# Tuning a nanobody against an Acidianus TrmB family regulator

The target was a TrmB family transcriptional regulator from Acidianus: MERESISRYSSVLSTNSGLKVRSDQLIKAIYGLSETDLMVLKALTELNNATANQISKRINVNKSSVIKSLKILNERGFVERSKSRSAGKGRPTFVYTINIQLPSKIREDLKQLAESF

The starting nanobody, numbered sequentially like the target, was: QVQLVESGGGVVQPGRSLRLSCAASGSFSSFNSVGWYRQAPGKQRELVASISIKYGITNYADSVKGRFTISRDNSKNTMYLQMNSLKPEDTAVYYCYAVRYGTNLFDLVESNVYWGQGTQVTVSS

Structure prediction before any mutation:
């Protein structure tokens, strides 16, 4: 039986034939995501809108690793970003948010993969 | 099941203001995030403004920052989008939304996102 802490990040997907798959393992495999990527996603569900620095502080992971993770997540369609200009200082900062249509995106991607067989 | 009902859309001239309302049938406190998306003809739906319920953090699309203000009235389970200095580019269907991510972010069933039916905003030049 899996440890209780692992189940906090995923659900179990099942089929009528009795196959059971953890959703986090499926998503990690299909999209090439790491555990750090999942930690960043979870932080965004809690913060909603965040800079890389805010995420870094939230999950206690260095900022460079968080930036690398956010780039991967953005490229995979999991997060969106926008430029924000703070207090007229002139240097823009990226603010990140989860793609709110992520469940629909994942479902469509899986449908297209299934059709490729 | 939460129902969201938008109101306040309409046709206005450039430079004018509108205030959109979104009333919820239940408490907003059960969600991670609430806010507004919009979709113009032939374009993808885009985030306009949002509130993180737990932390009170607001976010705005760059195209509306300084002109639009999101707020809420907890006593009425209602949130608002005040839209000032409207431009023709703001023409779109505006949808309010509420979302609960939790630890079940990857749930492939759409039970975590609730949408209103949309209200049309048209800014004619």

All structures and binding outcomes here were predicted from modelled complexes, not measured.

## Trial 1: S33A

S33A left predicted binding essentially unchanged and was not kept. In the binder's CDR1, alanine gave up serine's hydrogen bond to target Asn48 but still touched that residue, suggesting the bond contributed little.

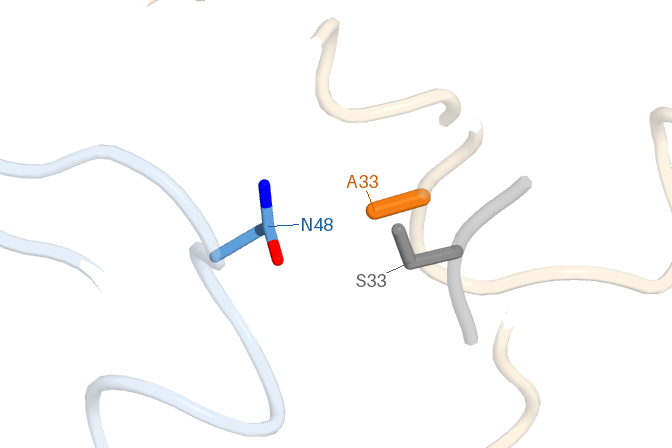
S33A beside target Asn48, with the old side chain gray, the new one orange and the target blue. Each close-up shows one of several predicted models, with close polar atoms joined by dashes; the text follows the consensus of the predictions, so the two can differ.

## Trial 2: E110Q and N112D

With E110Q and N112D, predicted affinity held level, so the parent sequence stayed. Neither CDR3 position made steady contact with the target before or after.

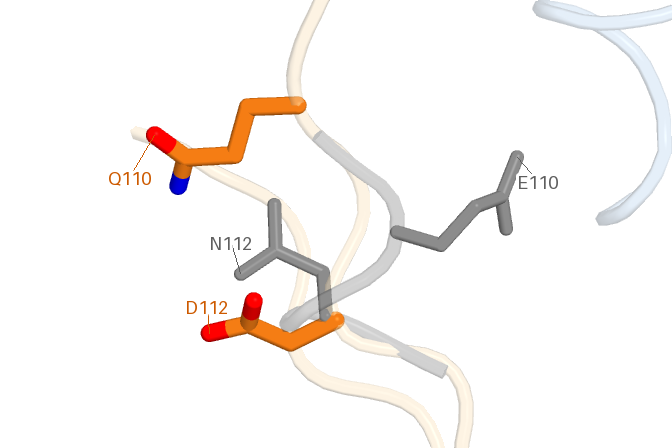
E110Q and N112D, with the old binder overlaid on the new pose and no target residue close enough to draw.

## Trial 3: S33A, S52G and Y97M

S33A, S52G and Y97M scored about the same as the parent sequence and were set aside. Binder positions 33 and 52 (CDR2) let go of target Asn48, while methionine in CDR3 took over tyrosine's contact with target Ile100.

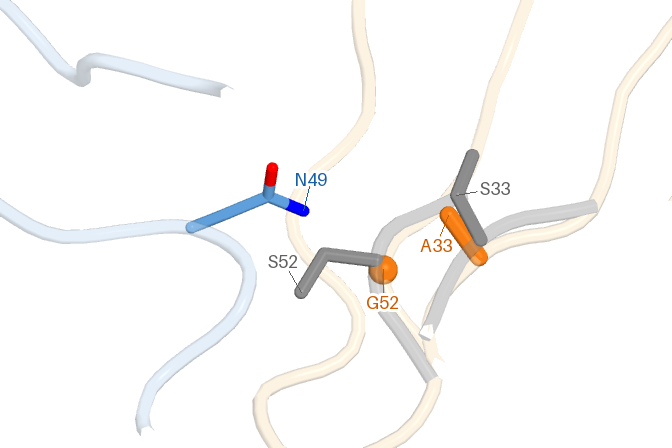
S52G and S33A near target Asn49, with the old binder overlaid on the new pose.

## Trial 4: L105G, F106G and N112D

Predicted affinity rose with L105G, F106G and N112D, giving a new parent sequence. CDR3 surrendered hydrophobic contacts, including Phe106's with target Ile27, Leu38 and Ile106, and the pose shifted. The binder's Gly106 backbone now hydrogen-bonded to target Thr45, its Leu108 reached target Leu41, and its Asp107 bonded to the backbone of target Ser11. Binder Asp112 had no steady partner. Flexible glycines may have let the loop settle differently.

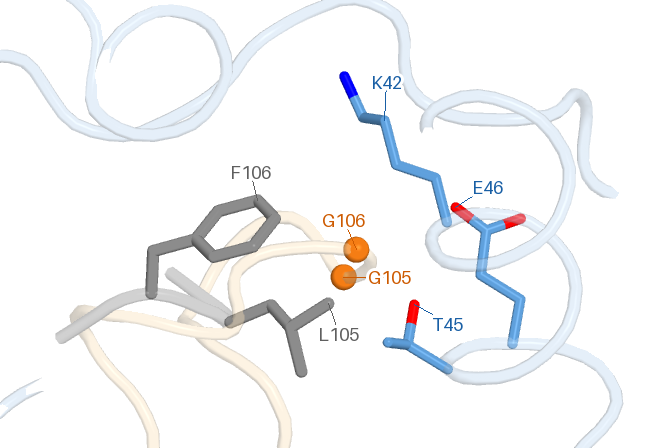
F106G and L105G near target Lys42, Thr45 and Glu46, with the old binder overlaid on the new pose.

## Trial 5: Y101W

Y101W improved predicted binding and was carried forward. This CDR3 tryptophan kept tyrosine's contacts with target Thr45 and Ile98 and added Ile100 and Pro103. Its larger ring system probably covered this mostly nonpolar patch more fully.

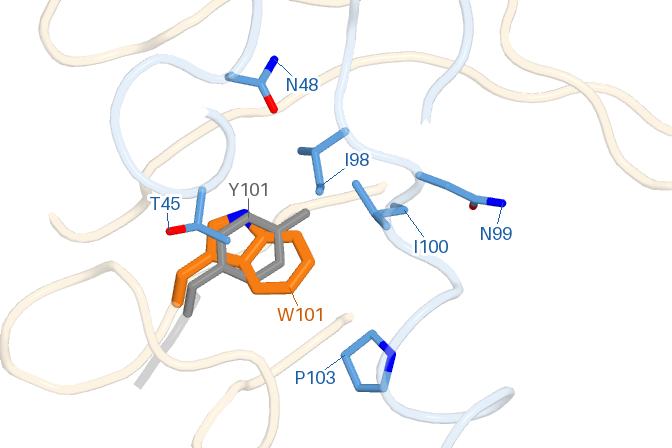
Y101W among target Thr45, Ile98, Ile100 and Pro103.

## Trial 6: S52G and S111N

S52G and S111N scored above the parent sequence, and both were kept. Binder position 52 lost a hydrogen bond to the backbone of target Leu47. In CDR3, where serine had only grazed target Pro103, Asn111 rested against it and bonded to the backbone of target Ile100, plausibly thanks to its longer reach.

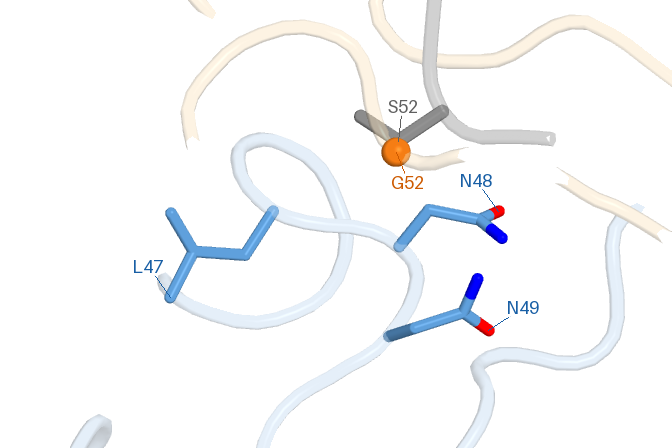
S52G beside target Leu47, Asn48 and Asn49.

## Trial 7: T103P and E110K

T103P and E110K increased predicted affinity and joined the parent sequence. Two largely idle CDR3 positions found partners: binder Pro103 met target Tyr9, and binder Lys110 met target Ser11. Either contact, or stiffening of the loop by proline, could have helped.

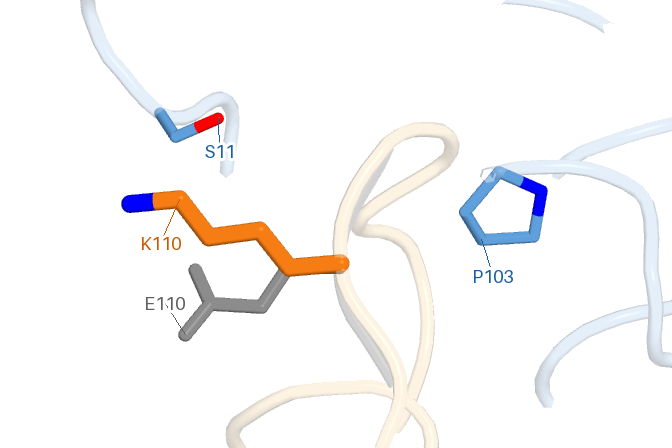
E110K near target Ser11 and Pro103.

## Trial 8: W101Y

The reversion W101Y reduced predicted binding, so tryptophan stayed. Tyrosine still touched target Thr45 and Ile98 but lost Ile100 and Pro103, again pointing to the value of the larger ring.

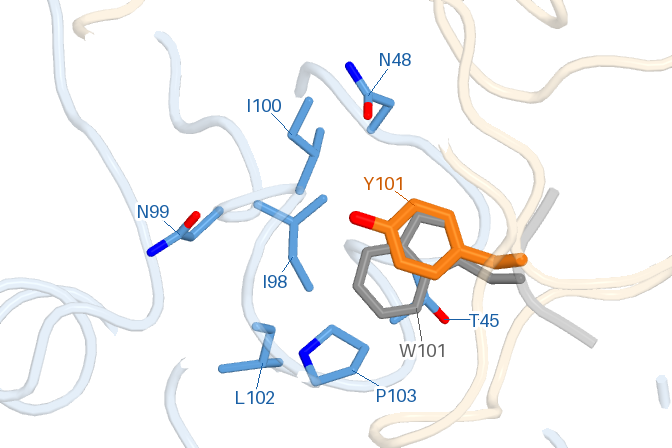
W101Y among target Thr45, Ile98, Ile100 and Pro103.

## Trial 9: G106F

Predicted affinity fell with G106F, which was dropped. Phenylalanine contacted target Ile6, Tyr9, Lys42, Thr45 and Glu46, but glycine's backbone hydrogen bond to Thr45 disappeared. A close backbone approach seemed to matter more here than added bulk.

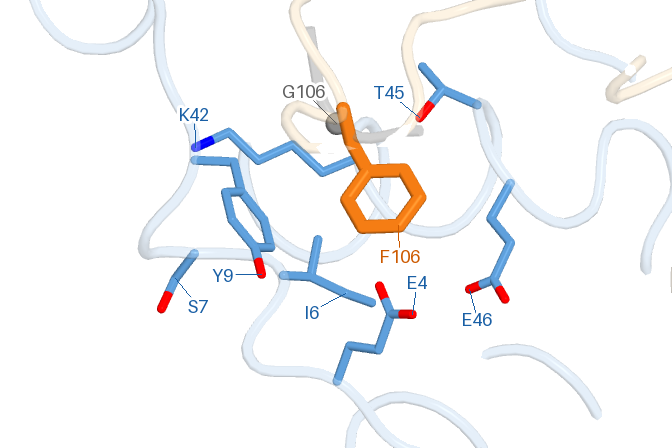
G106F among target Ile6, Tyr9, Lys42, Thr45 and Glu46.

## Trial 10: S33N and K110G

S33N with K110G scored below the parent sequence and was discarded. Asparagine preserved serine's hydrogen bond to target Asn48, whereas glycine lost lysine's contact with target Ser11. A looser CDR3 or a bulkier CDR1 residue might have been responsible.

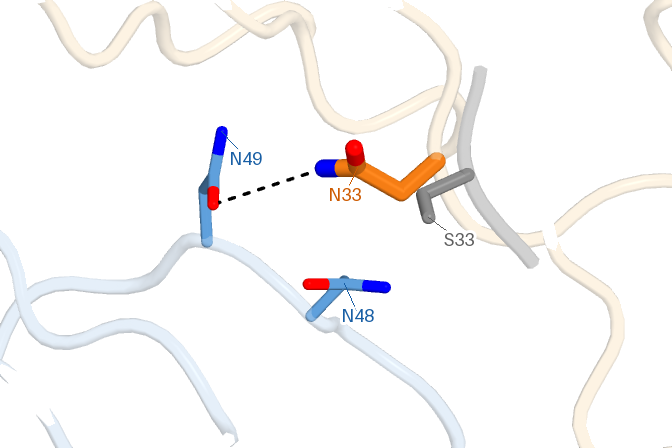
S33N beside target Asn48 and Asn49.

## Trial 11: S50H, G52D and Y55L

S50H, G52D and Y55L sharply reduced predicted binding and were rejected. In CDR2, His50 traded serine's hydrogen bonds with target Asn49 for contact with target Thr97, and Leu55 lost tyrosine's hold on target Leu47 and Gln54. Binder Asp52 bonded to target Asn48 and Asn49, apparently without making up the loss.

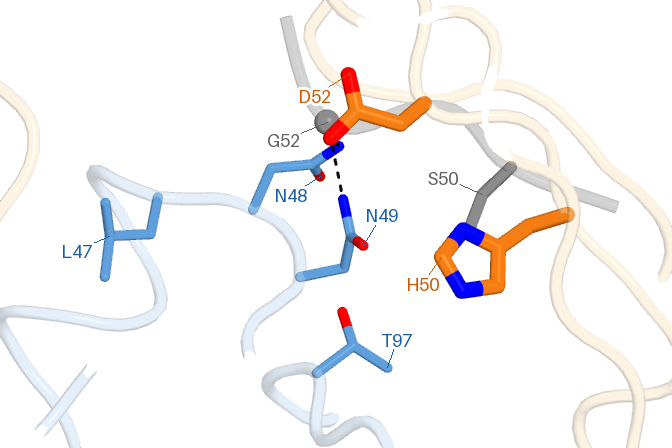
G52D and S50H near target Leu47, Asn48, Asn49 and Thr97.

## Trial 12: G52S

Predicted affinity decreased with G52S, so glycine remained. Serine regained its bond to the backbone of target Leu47, but binder Asn32 lost target Glu46 and binder Lys54 lost Leu47. In this parent sequence, even a small side chain may have displaced its neighbours.

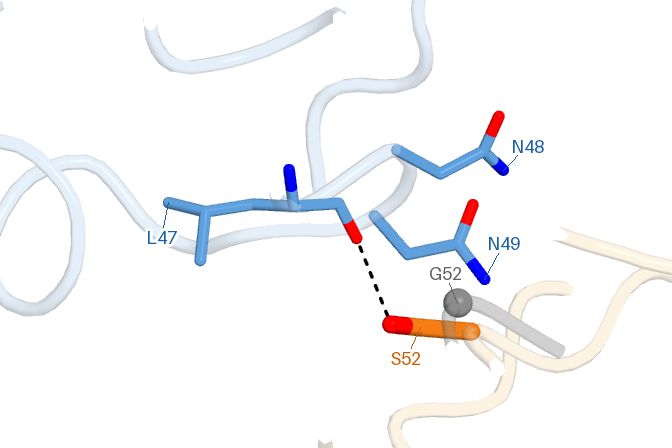
G52S beside target Leu47, Asn48 and Asn49.

## Trial 13: S33A, Y97M and K110Q

Together, S33A, Y97M and K110Q raised predicted affinity and were adopted. Binder Ala33 touched target Asn48 without serine's hydrogen bond, binder Met97 kept the contact with target Ile100, and binder Gln110 left target Ser11. Those local changes did not explain the gain. It may have arisen elsewhere, as binder Val99 reached target Ile100 and binder Asn104 paired backbones with target Ser7.

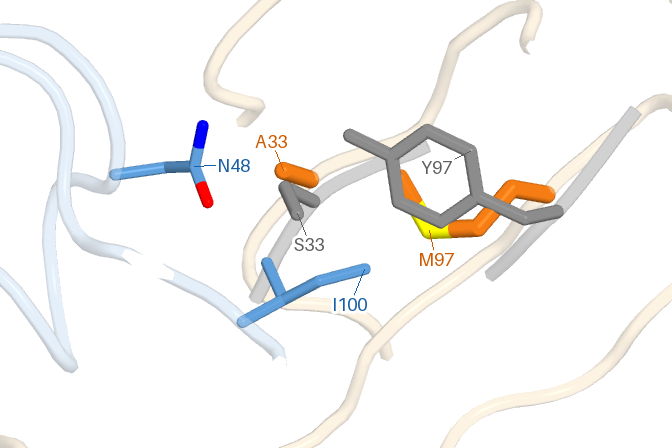
S33A and Y97M with target Asn48 and Ile100.

## Trial 14: Y55G and N111A

Y55G and N111A lowered predicted affinity and were not retained. Binder Gly55 lost target Gln54 and only brushed Leu47, while binder Ala111 could not hydrogen-bond to the backbone of target Ile100. Either truncation could have been costly.

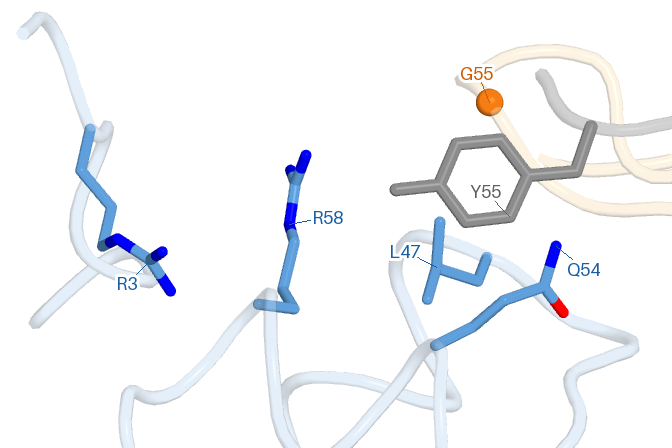
Y55G near target Arg3, Leu47, Gln54 and Arg58.

## Trial 15: K54N, P103L and D107S

K54N, P103L and D107S scored far below the parent sequence, which was kept. The variant could not be placed reliably, so its contacts were unknown. Previously, binder Lys54 had formed a salt bridge with target Glu46, binder Pro103 had skimmed that same residue, and binder Asp107 had hydrogen-bonded to target Ser11 and Ser23. Removing the charged side chains was a plausible cause.

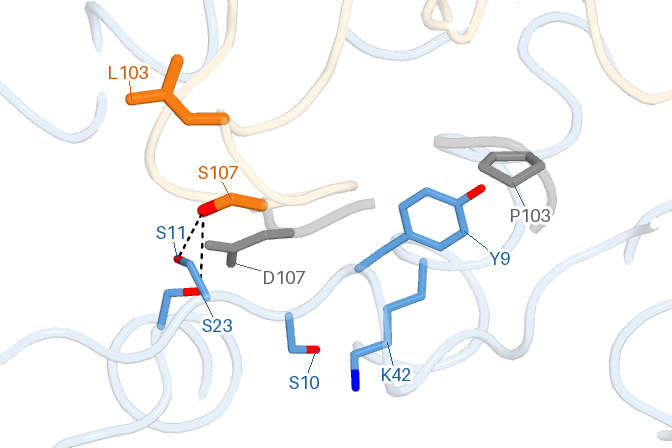
D107S and P103L near target Tyr9, Ser11, Ser23 and Lys42.

## Trial 16: I57F, L108F and N111Y

Predicted affinity fell steeply with I57F, L108F and N111Y, and none was kept. Each aromatic found contacts, with binder Phe108 spreading beyond target Ile27 and Leu41 to Leu38, Leu102 and others. However, binder Asn32 lost target Glu46, and binder position 57 lost target Val95. The extra bulk may have pushed neighbouring contacts apart.

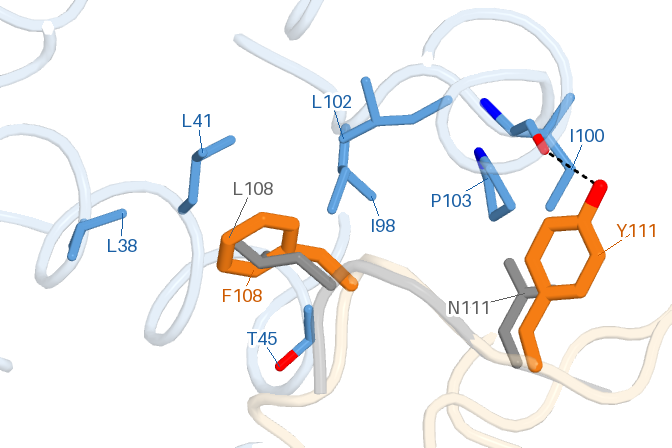
L108F and N111Y among target Leu38, Leu41, Ile100, Leu102 and Pro103.

## Trial 17: N59D

N59D alone greatly reduced predicted binding and was discarded. In CDR2, asparagine had hydrogen-bonded to target Ser82 and Thr97, while the variant yielded no trustworthy arrangement. Aspartate is similar in shape but is charged and lacks the amide donor, and either difference might have been poorly tolerated.

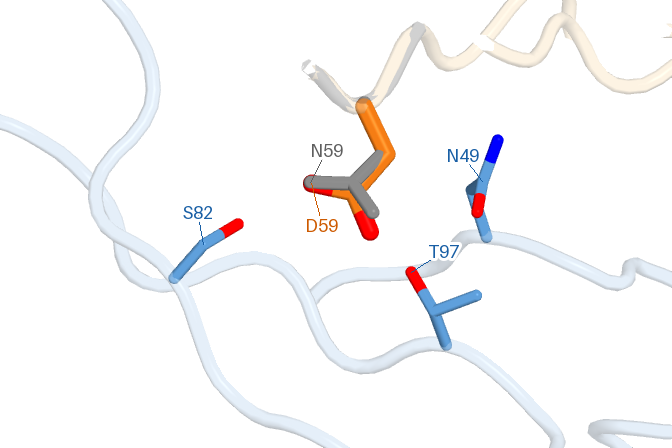
N59D overlaid on the earlier design's pose, near target Asn49, Ser82 and Thr97.

## Trial 18: G52N and Y55F

G52N and Y55F brought a large decrease in predicted affinity and were dropped. The pose shifted, with binder Asn52 bonding to the backbone of target Glu46 and binder Phe55 leaving target Gln54 for Met1 and Arg58. Binder Asn32 lost its own bond to Glu46. Crowding at position 52 would fit the earlier trials, though the missing tyrosine hydroxyl could also have mattered.

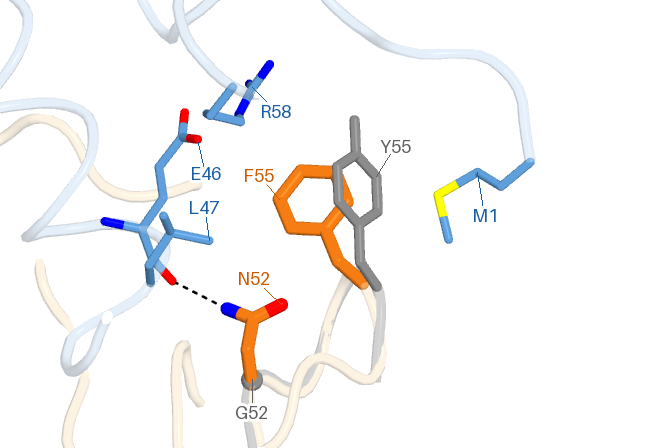
Y55F and G52N near target Met1, Glu46, Leu47 and Arg58, with the old binder overlaid on the new pose.

## What this target wants from a binder

The best design came from trial 13 and scored far above the start, with a confidently predicted interface. It carried S33A, S52G, Y97M, Y101W, T103P, L105G, F106G, E110Q, S111N and N112D.

Its sequence was: QVQLVESGGGVVQPGRSLRLSCAASGSFSSFNAVGWYRQAPGKQRELVASIGIKYGITNYADSVKGRFTISRDNSKNTMYLQMNSLKPEDTAVYYCMAVRWGPNGGDLVQNDVYWGQGTQVTVSS

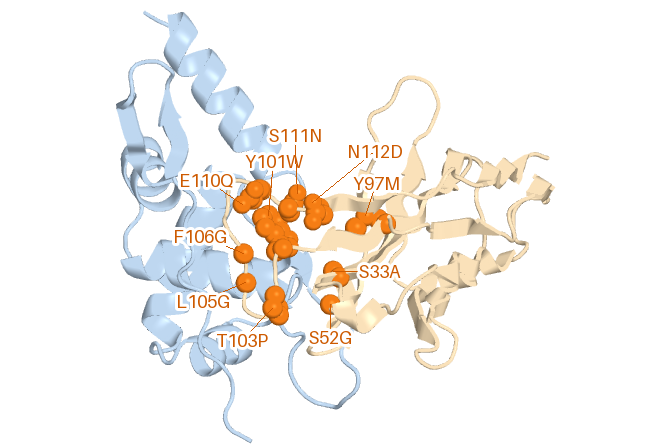
The final complex, with the target pale blue, the binder pale orange and side chains that differ from the start as orange spheres.

In the binder's CDR3, the predictions favored tryptophan at 101, against target Thr45 and Pro103, and glycine at 106, whose backbone bonded to target Lys42 and Thr45. In CDR2, they favored glycine at 52, beside target Leu47 to Asn49, and a neutral amide at 59, facing target Ser82 and Thr97. Single substitutions supported each of these choices.

Evidence from combined substitutions was less direct. It favored keeping the binder's Ser50, Asp107 and Asn111 for hydrogen bonds, Lys54 for its salt bridge, tyrosine at 55 and aliphatic side chains at 57 and 108.

The predictions argued against aspartate at binder position 59, a side chain at 52, phenylalanine at 106, and aromatics introduced together at 57, 108 and 111. Extra contact at one position often came with losses nearby, so the fit of the whole loop appeared to be the better guide.